Designing a minibinder for a ComK family protein

How can a small protein cover a surface where oily side chains lie interspersed with charged ones? Burying hydrocarbon is generally favorable, but stripping water from a charge is costly unless a partner takes its place. This mostly helical site on a ComK family protein from Bacillaceae poses that problem to a three-helix binder of 66 residues. Every structure and binding outcome here comes from computational prediction rather than measurement.

Target sequence: MRRHYEIVEDTQALEPFYNEYGQLCTIVHETNATYIVEKSPLKIVEHSCTYYGCGYEGRLEAAKLILGLKQMVPICVCTSLRLYMIPTCSPESDKCFWLALRHIHGIERYKQKQAKVILSKGSSLILDVHRDTLEARRAKATLLFFTLETRCGIYKIIEQKFPLWRFF

Starting binder: MSESQREFFEALDKASKVLTKKELDRLWILLYSYAMAVQDGDEEYAEEVYRQYEEFEARALRRIHQ

Folding the sequences together gives this model.
Amino acid sequence: MRRHYEIVEDTQALEPFYNEYGQLCTIVHETNATYIVEKSPLKIVEHSCTYYGCGYEGRLEAAKLILGLKQMVPICVCTSLRLYMIPTCSPESDKCFWLALRHIHGIERYKQKQAKVILSKGSSLILDVHRDTLEARRAKATLLFFTLETRCGIYKIIEQKFPLWRFF
Amino acid sequence: MSESQREFFEALDKASKVLTKKELDRLWILLYSYAMAVQDGDEEYAEEVYRQYEEFEARALRRIHQ
């Protein structure tokens, strides 16, 4: 059992659970492994922000301003590694998952009020959030990504591949 | 900023004025997913994402021109 964890490129999701002592802990889903960490998902996000050189509160305020959001705001954990995390509900809730933007390959409706998130390499999670709500948060996180990437080479990949002029 | 990049941003701005909110959200997701798939060297996923963009483009154009 770990007491420390930093979000890395292979981190796909942070899943909350209570251990046998009533402590809020995290199941960390990585591409090829899972870990149990004796910290809440929010504490892992906060620690990871600090680990990469910029405190969580600064990241949160920047994201709120960029996105025009007040609640349930996606967070850039590390710009250079492109680590962006999306909360599935209020970060203060003991039911909040955090999903890595880069590992979401699809979001499907599951029953009436749930969503099935398809992750990199084909694994999935069933979440108590409507598919459309989660997809909207995913879109906001991509907007945060592109806003923070304005002076990086990522735009060379898309600028000549997508013929957006066809829409007008 | 290169000429190609400037042209892309101008096109994106103009397209955003004719797309619905949901269509614009979908466009951002597709752009992101393609860029990261290429960056990660995942050619198969990049091709799948571009196929999804082509389907999205066709649907959006039909709506715009109905």

Each variant is made from and compared with the baseline, the best design so far.

Problem. Binder Arg26 forms a salt bridge with target Glu135, close to the like charge of target Arg138. What happens with lysine in place of Arg26?

Solution. Predicted binding is about the same, and the baseline stands. Lysine makes no lasting target contact, so losing the attraction may be offset by escaping the repulsion.

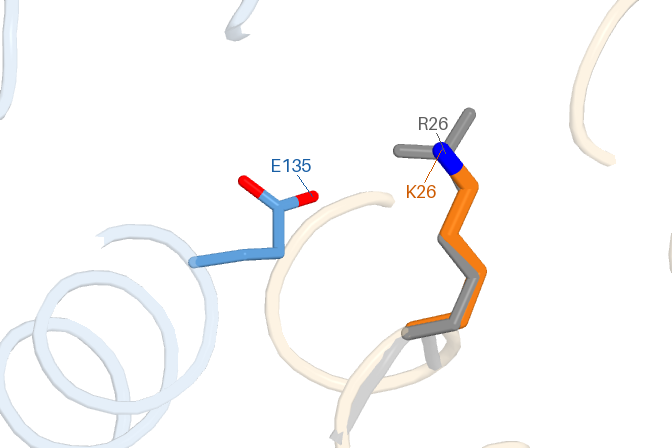
Lysine in place of Arg26 near target Glu135, with the old side chain gray, the new one orange and the target blue. These views use one predicted model apiece and draw its polar contacts as dashes; a bond that most other predictions lack is treated as absent in the text.

Problem. On the binder's first helix, Ser4 hydrogen-bonds to target Gln160, Phe9 touches target Tyr155, and Lys14 touches target Phe168. What follows from asparagine in place of Ser4, leucine in place of Phe9 and glutamate in place of Lys14?

Solution. The variant ranks about level and is not kept. Asparagine lies against target Glu159 and Gln160 without the hydrogen bond, while the other two keep their partners, suggesting some tolerance here.

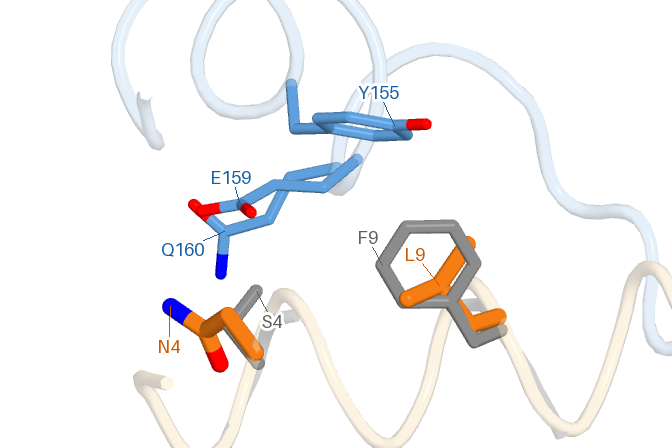
Asparagine in place of Ser4 and leucine in place of Phe9, with target Tyr155, Glu159 and Gln160.

Problem. Gln39, on the binder's second helix, only grazes target Arg82, Ile154 and Ile157. How does glutamate in place of Gln39 fare?

Solution. It brings a large predicted gain and becomes the baseline. Glutamate forms a salt bridge with target Arg82 and settles against target Ile154. Since glutamine and glutamate are nearly the same size, the complementary charge is the likely reason.

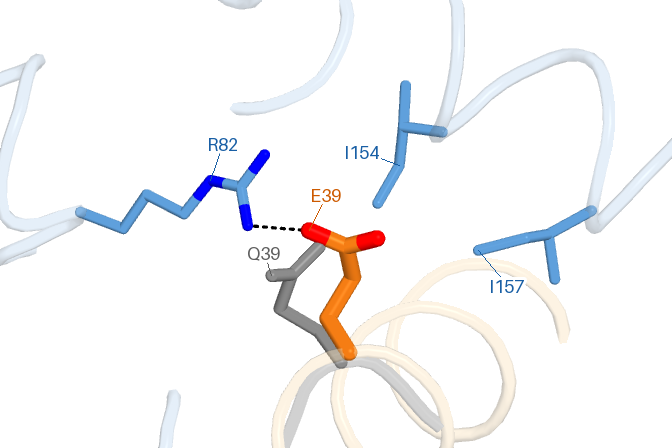
Glutamate in place of Gln39, with target Arg82, Ile154 and Ile157.

Problem. Binder Tyr32 sits among target Leu101, Arg102, Thr142, Phe145 and Phe146, hydrogen-bonding to the arginine's backbone. What does glutamine in place of Tyr32 do?

Solution. This is a poorer predicted binder, so tyrosine stays. Glutamine loses target Arg102, including the hydrogen bond. It still reaches the other four, but probably fills the space less well than a ring.

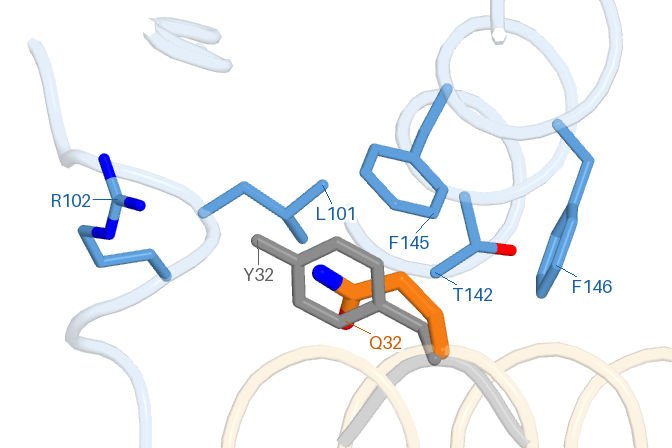
Glutamine in place of Tyr32, with target Leu101, Arg102, Thr142, Phe145 and Phe146.

Problem. Tyr45, on the binder's third helix, rests against target His105. What comes of alanine in place of Tyr45?

Solution. The predicted loss is large, and the change is dropped. Alanine falls short of the target. Binder Arg26 also loses its salt bridge, and binder Tyr32 leaves target Phe146. A side chain long enough to reach the histidine may steady this whole region.

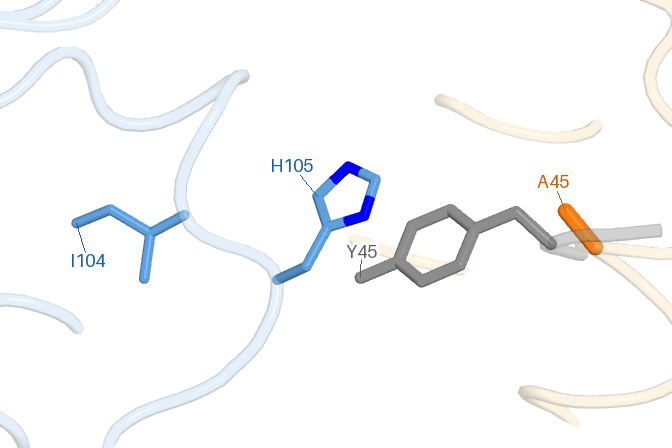
Alanine in place of Tyr45, with target Ile104 and His105.

Problem. Ala15, on the binder's first helix, touches target Phe167. How does leucine in place of Ala15 compare?

Solution. It ranks far lower, so alanine remains. Leucine reaches target Leu164, Phe167 and Phe168, but binder Val18 loses target Phe167 and binder Leu27 loses target Leu164. The added bulk plausibly pries apart a close fit.

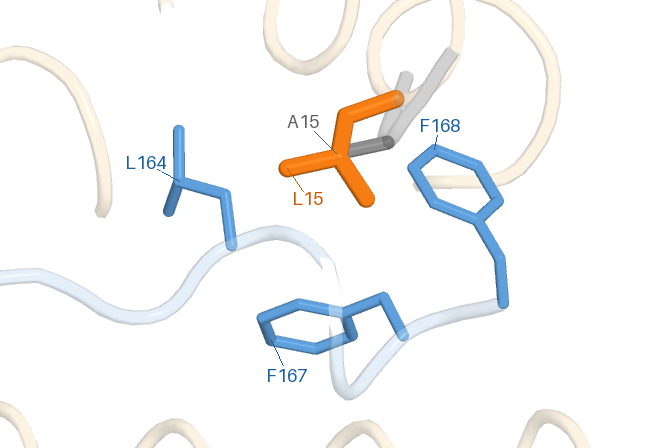
Leucine in place of Ala15, with target Leu164, Phe167 and Phe168.

Problem. Near the binder's amino terminus, Gln5 lies against target Tyr155. What is the effect of isoleucine in place of Gln5?

Solution. The change is predicted to be harmful and is discarded. Isoleucine touches target Cys152 and Tyr155, and its backbone hydrogen-bonds to target Glu159. These contacts do not explain the loss.

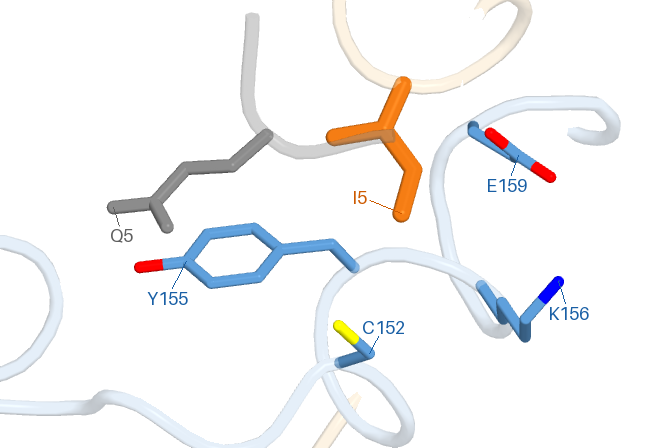
Isoleucine in place of Gln5, with the old binder overlaid on the new pose beside target Cys152, Tyr155, Lys156 and Glu159.

Problem. Binder Ile29 contacts target Glu135, Arg138 and Ala139, while binder Phe56 and Ala60 meet target Phe167. What results from leucine in place of Ile29, leucine in place of Phe56 and glutamate in place of Ala60?

Solution. A large predicted loss leaves the baseline in place. Binder Leu29 keeps only target Arg138, binder Leu56 disengages, and binder Glu60 lies against target Phe167. Trading aromatic packing for a charge beside that ring may be costly, though no single change can be blamed.

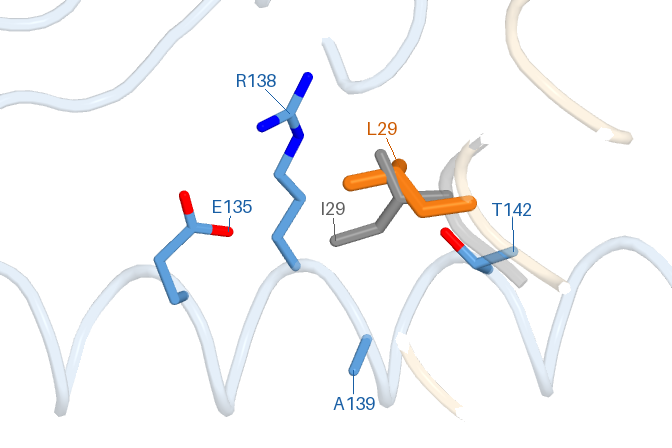
Leucine in place of Ile29, with target Glu135, Arg138, Ala139 and Thr142.

Problem. Binder Phe8 touches target Ile158, binder Leu31 touches target Phe146, Ile158 and Phe162, and binder Tyr32 occupies its niche by target Arg102. What about tyrosine in place of Phe8, phenylalanine in place of Leu31 and glutamate in place of Tyr32?

Solution. The variant is a much poorer predicted binder and is set aside. The pose shifts: binder Tyr8 moves to target Pro163, binder Phe31 adds target Trp165, and binder Glu32 loses target Arg102. Extra bulk and a charge in oily surroundings could both contribute.

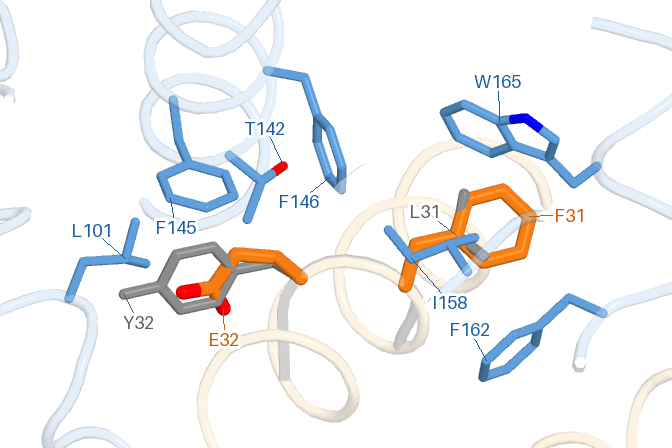
Glutamate in place of Tyr32 and phenylalanine in place of Leu31, with target Leu101, Thr142, Phe145, Phe146, Ile158, Phe162 and Trp165.

Problem. Binder Ile29 and Leu31 have the baseline contacts given above, and binder Tyr34 meets target Ile157, Lys161 and Phe162. How do leucine in place of Ile29, valine in place of Leu31 and phenylalanine in place of Tyr34 fare?

Solution. Together they are predicted to be harmless, but are not adopted. Leucine keeps only target Arg138, valine loses target Ile158, and phenylalanine loses target Ile157. New packing elsewhere, including binder Leu30 against target Phe162, may compensate.

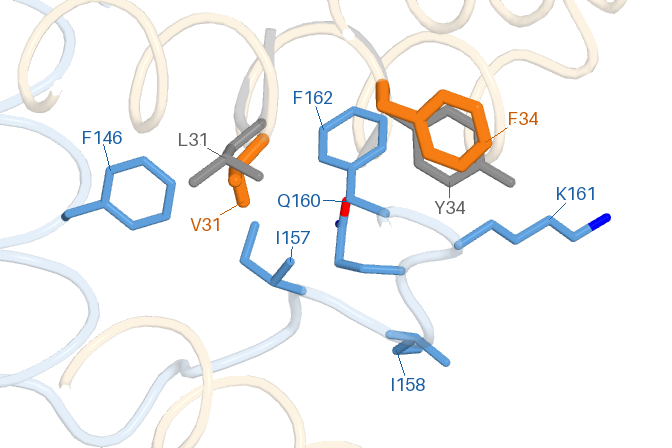
Valine in place of Leu31 and phenylalanine in place of Tyr34, with target Phe146, Ile157, Ile158, Lys161 and Phe162.

Problem. Ala35, on the binder's second helix, touches target Ile154. What happens with glutamine in place of Ala35?

Solution. The change is predicted to be helpful and joins the baseline. Glutamine hydrogen-bonds to the backbone of target Lys156, which may outweigh binder Tyr34 and Val38 parting from target Ile157.

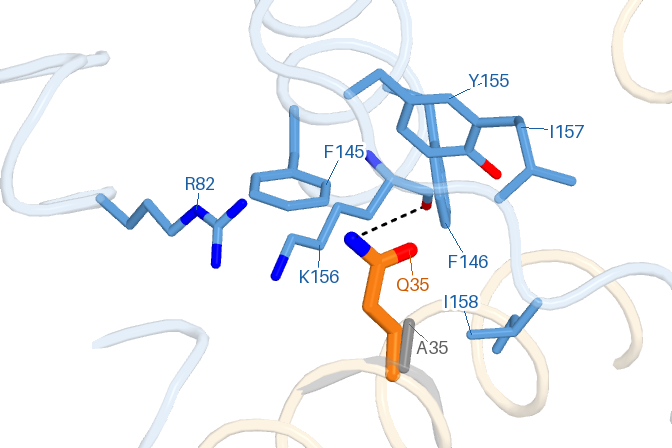
Glutamine in place of Ala35, with target Arg82, Phe145, Phe146 and Tyr155 through Ile158.

Problem. Binder Ala15 touches target Phe167, binder Lys22 brushes target Asp132, and binder Ile29 meets target Glu135, Arg138 and Ala139. What follows from leucine in place of Ala15, glutamate in place of Lys22 and leucine in place of Ile29?

Solution. The variant ranks lower and is dropped. Binder Glu22 has no stable partner, and binder Leu29 keeps only target Arg138. Binder Leu15 again spans target Leu164, Phe167 and Phe168 as binder Val18 loses contact. Its earlier result alone makes it the likeliest cause.

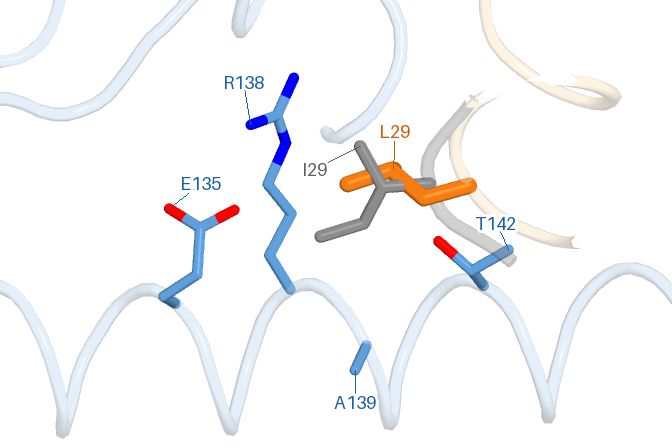
Leucine in place of Ile29, beside target Glu135, Arg138, Ala139 and Thr142.

Problem. Binder Glu7 has no regular target partner, binder Gln35 hydrogen-bonds to target Lys156, and binder Tyr45 leans on target His105. What comes of arginine in place of Glu7, alanine in place of Gln35 and arginine in place of Tyr45?

Solution. This variant ranks higher, and all three changes enter the baseline. Binder Arg7 forms a salt bridge with target Glu159, and the restored alanine touches target Ile154 and Ile158. Binder Arg45 still reaches target His105, despite the nearby positive charge of target Arg138. Binder Gln5 also gains hydrogen bonds to the backbone of target Phe146 and Thr147. The new polar contacts may more than repay the lost one, but the credit cannot be divided among the changes.

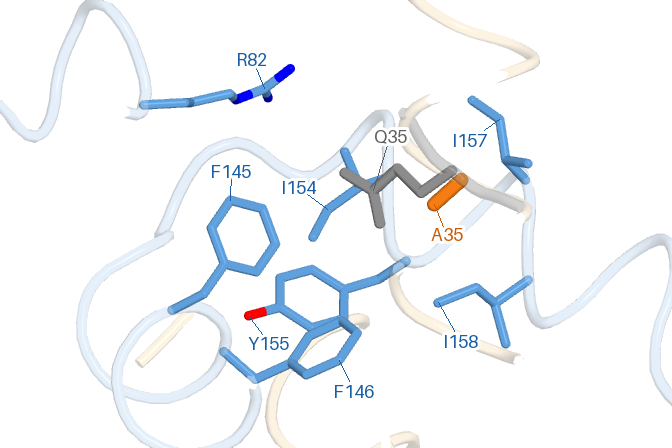
Alanine in place of Gln35, with target Arg82, Phe145, Phe146, Ile154, Tyr155, Ile157 and Ile158.

Problem. Binder Phe8 now nestles against target Phe146, Tyr155 and Ile158. How does methionine in place of Phe8 compare?

Solution. The prediction is essentially unchanged, and phenylalanine stays. Methionine keeps the same partners, suggesting that a flexible hydrophobic chain can substitute for the ring.

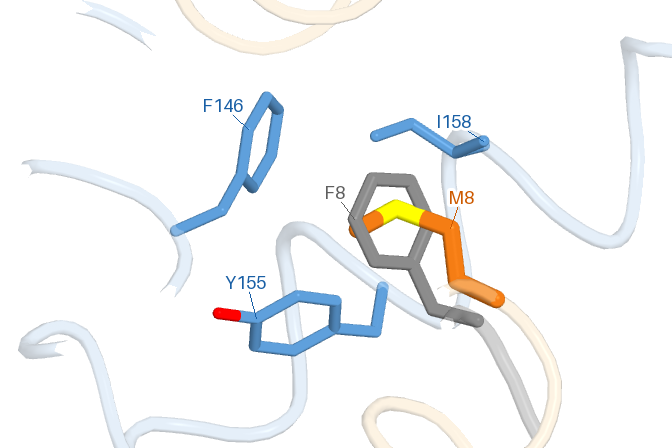
Methionine in place of Phe8, with target Phe146, Tyr155 and Ile158.

Problem. Ile64, late in the binder's third helix, skims target Phe167. What does valine in place of Ile64 do?

Solution. It ranks alongside the baseline, which is retained. Valine makes no persistent contact, but there is probably little to lose here.

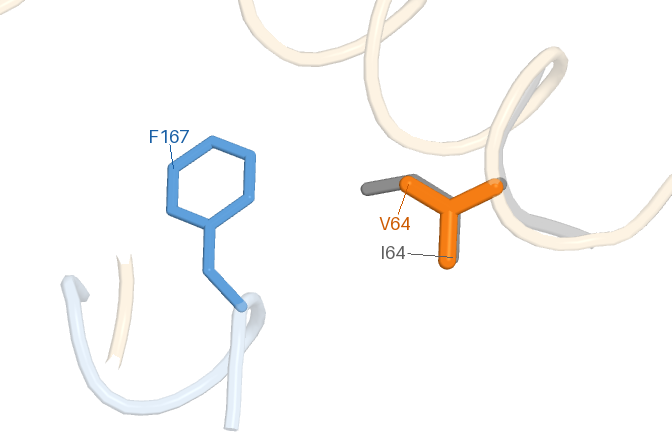
Valine in place of Ile64, with target Phe167.

Problem. Binder Ala11 touches target Leu164 and Phe168, binder Ala15 touches target Phe167, and binder Tyr32 holds its niche and its bond to target Arg102. What results from isoleucine in place of Ala11, methionine in place of Ala15 and aspartate in place of Tyr32?

Solution. The predicted loss is large, and the baseline holds. The binder cannot be placed reliably, so its new contacts are unknown. Crowding at binder position 15 and removal of the tyrosine ring would both fit earlier results.

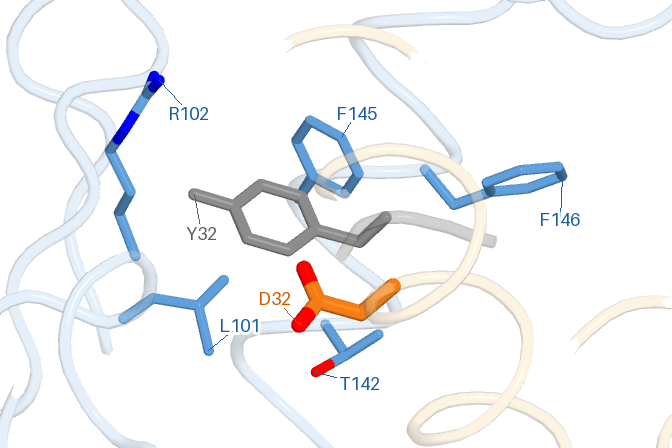
Aspartate in place of Tyr32, with target Leu101, Arg102, Thr142, Phe145 and Phe146.

The best design overall differs from the start by Arg7, Glu39 and Arg45. It is a far better predicted binder, with a confidently modelled interface.

Final binder: MSESQRRFFEALDKASKVLTKKELDRLWILLYSYAMAVEDGDEERAEEVYRQYEEFEARALRRIHQ

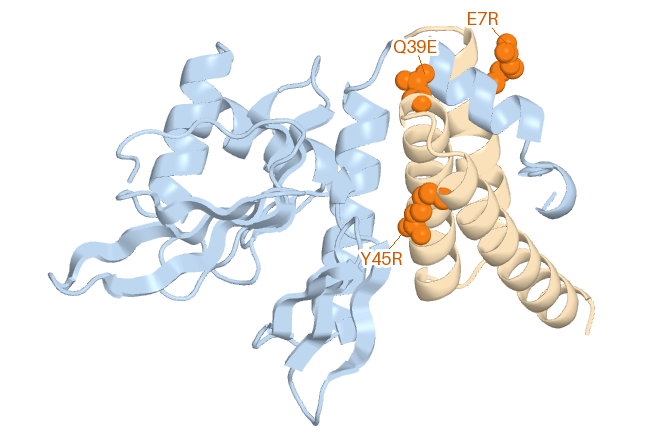
The final complex, with the target pale blue, the binder pale orange and side chains that differ from the start as orange spheres.

The predictions favor a hydrophobic face supported by matched charges. The clearest gain comes from glutamate at binder position 39, opposite target Arg82. Binder position 32 favors tyrosine, which combines packing with a hydrogen bond to the backbone of target Arg102. Binder position 45 favors a side chain that reaches target His105, such as tyrosine or arginine, whereas position 15 favors small alanine against target Phe167. Binder position 8 accepts phenylalanine or methionine, and position 35 accommodates glutamine or alanine, perhaps depending on the other changes. Binder Arg7 opposite target Glu159 looks useful, though it is tested only in combination.

The predictions disfavor enlarging binder Ala15, shortening position 45 to alanine, or exchanging Tyr32 for a smaller polar or acidic residue. Less certainly, they also favor keeping the third helix's hydrophobic residues around target Phe167.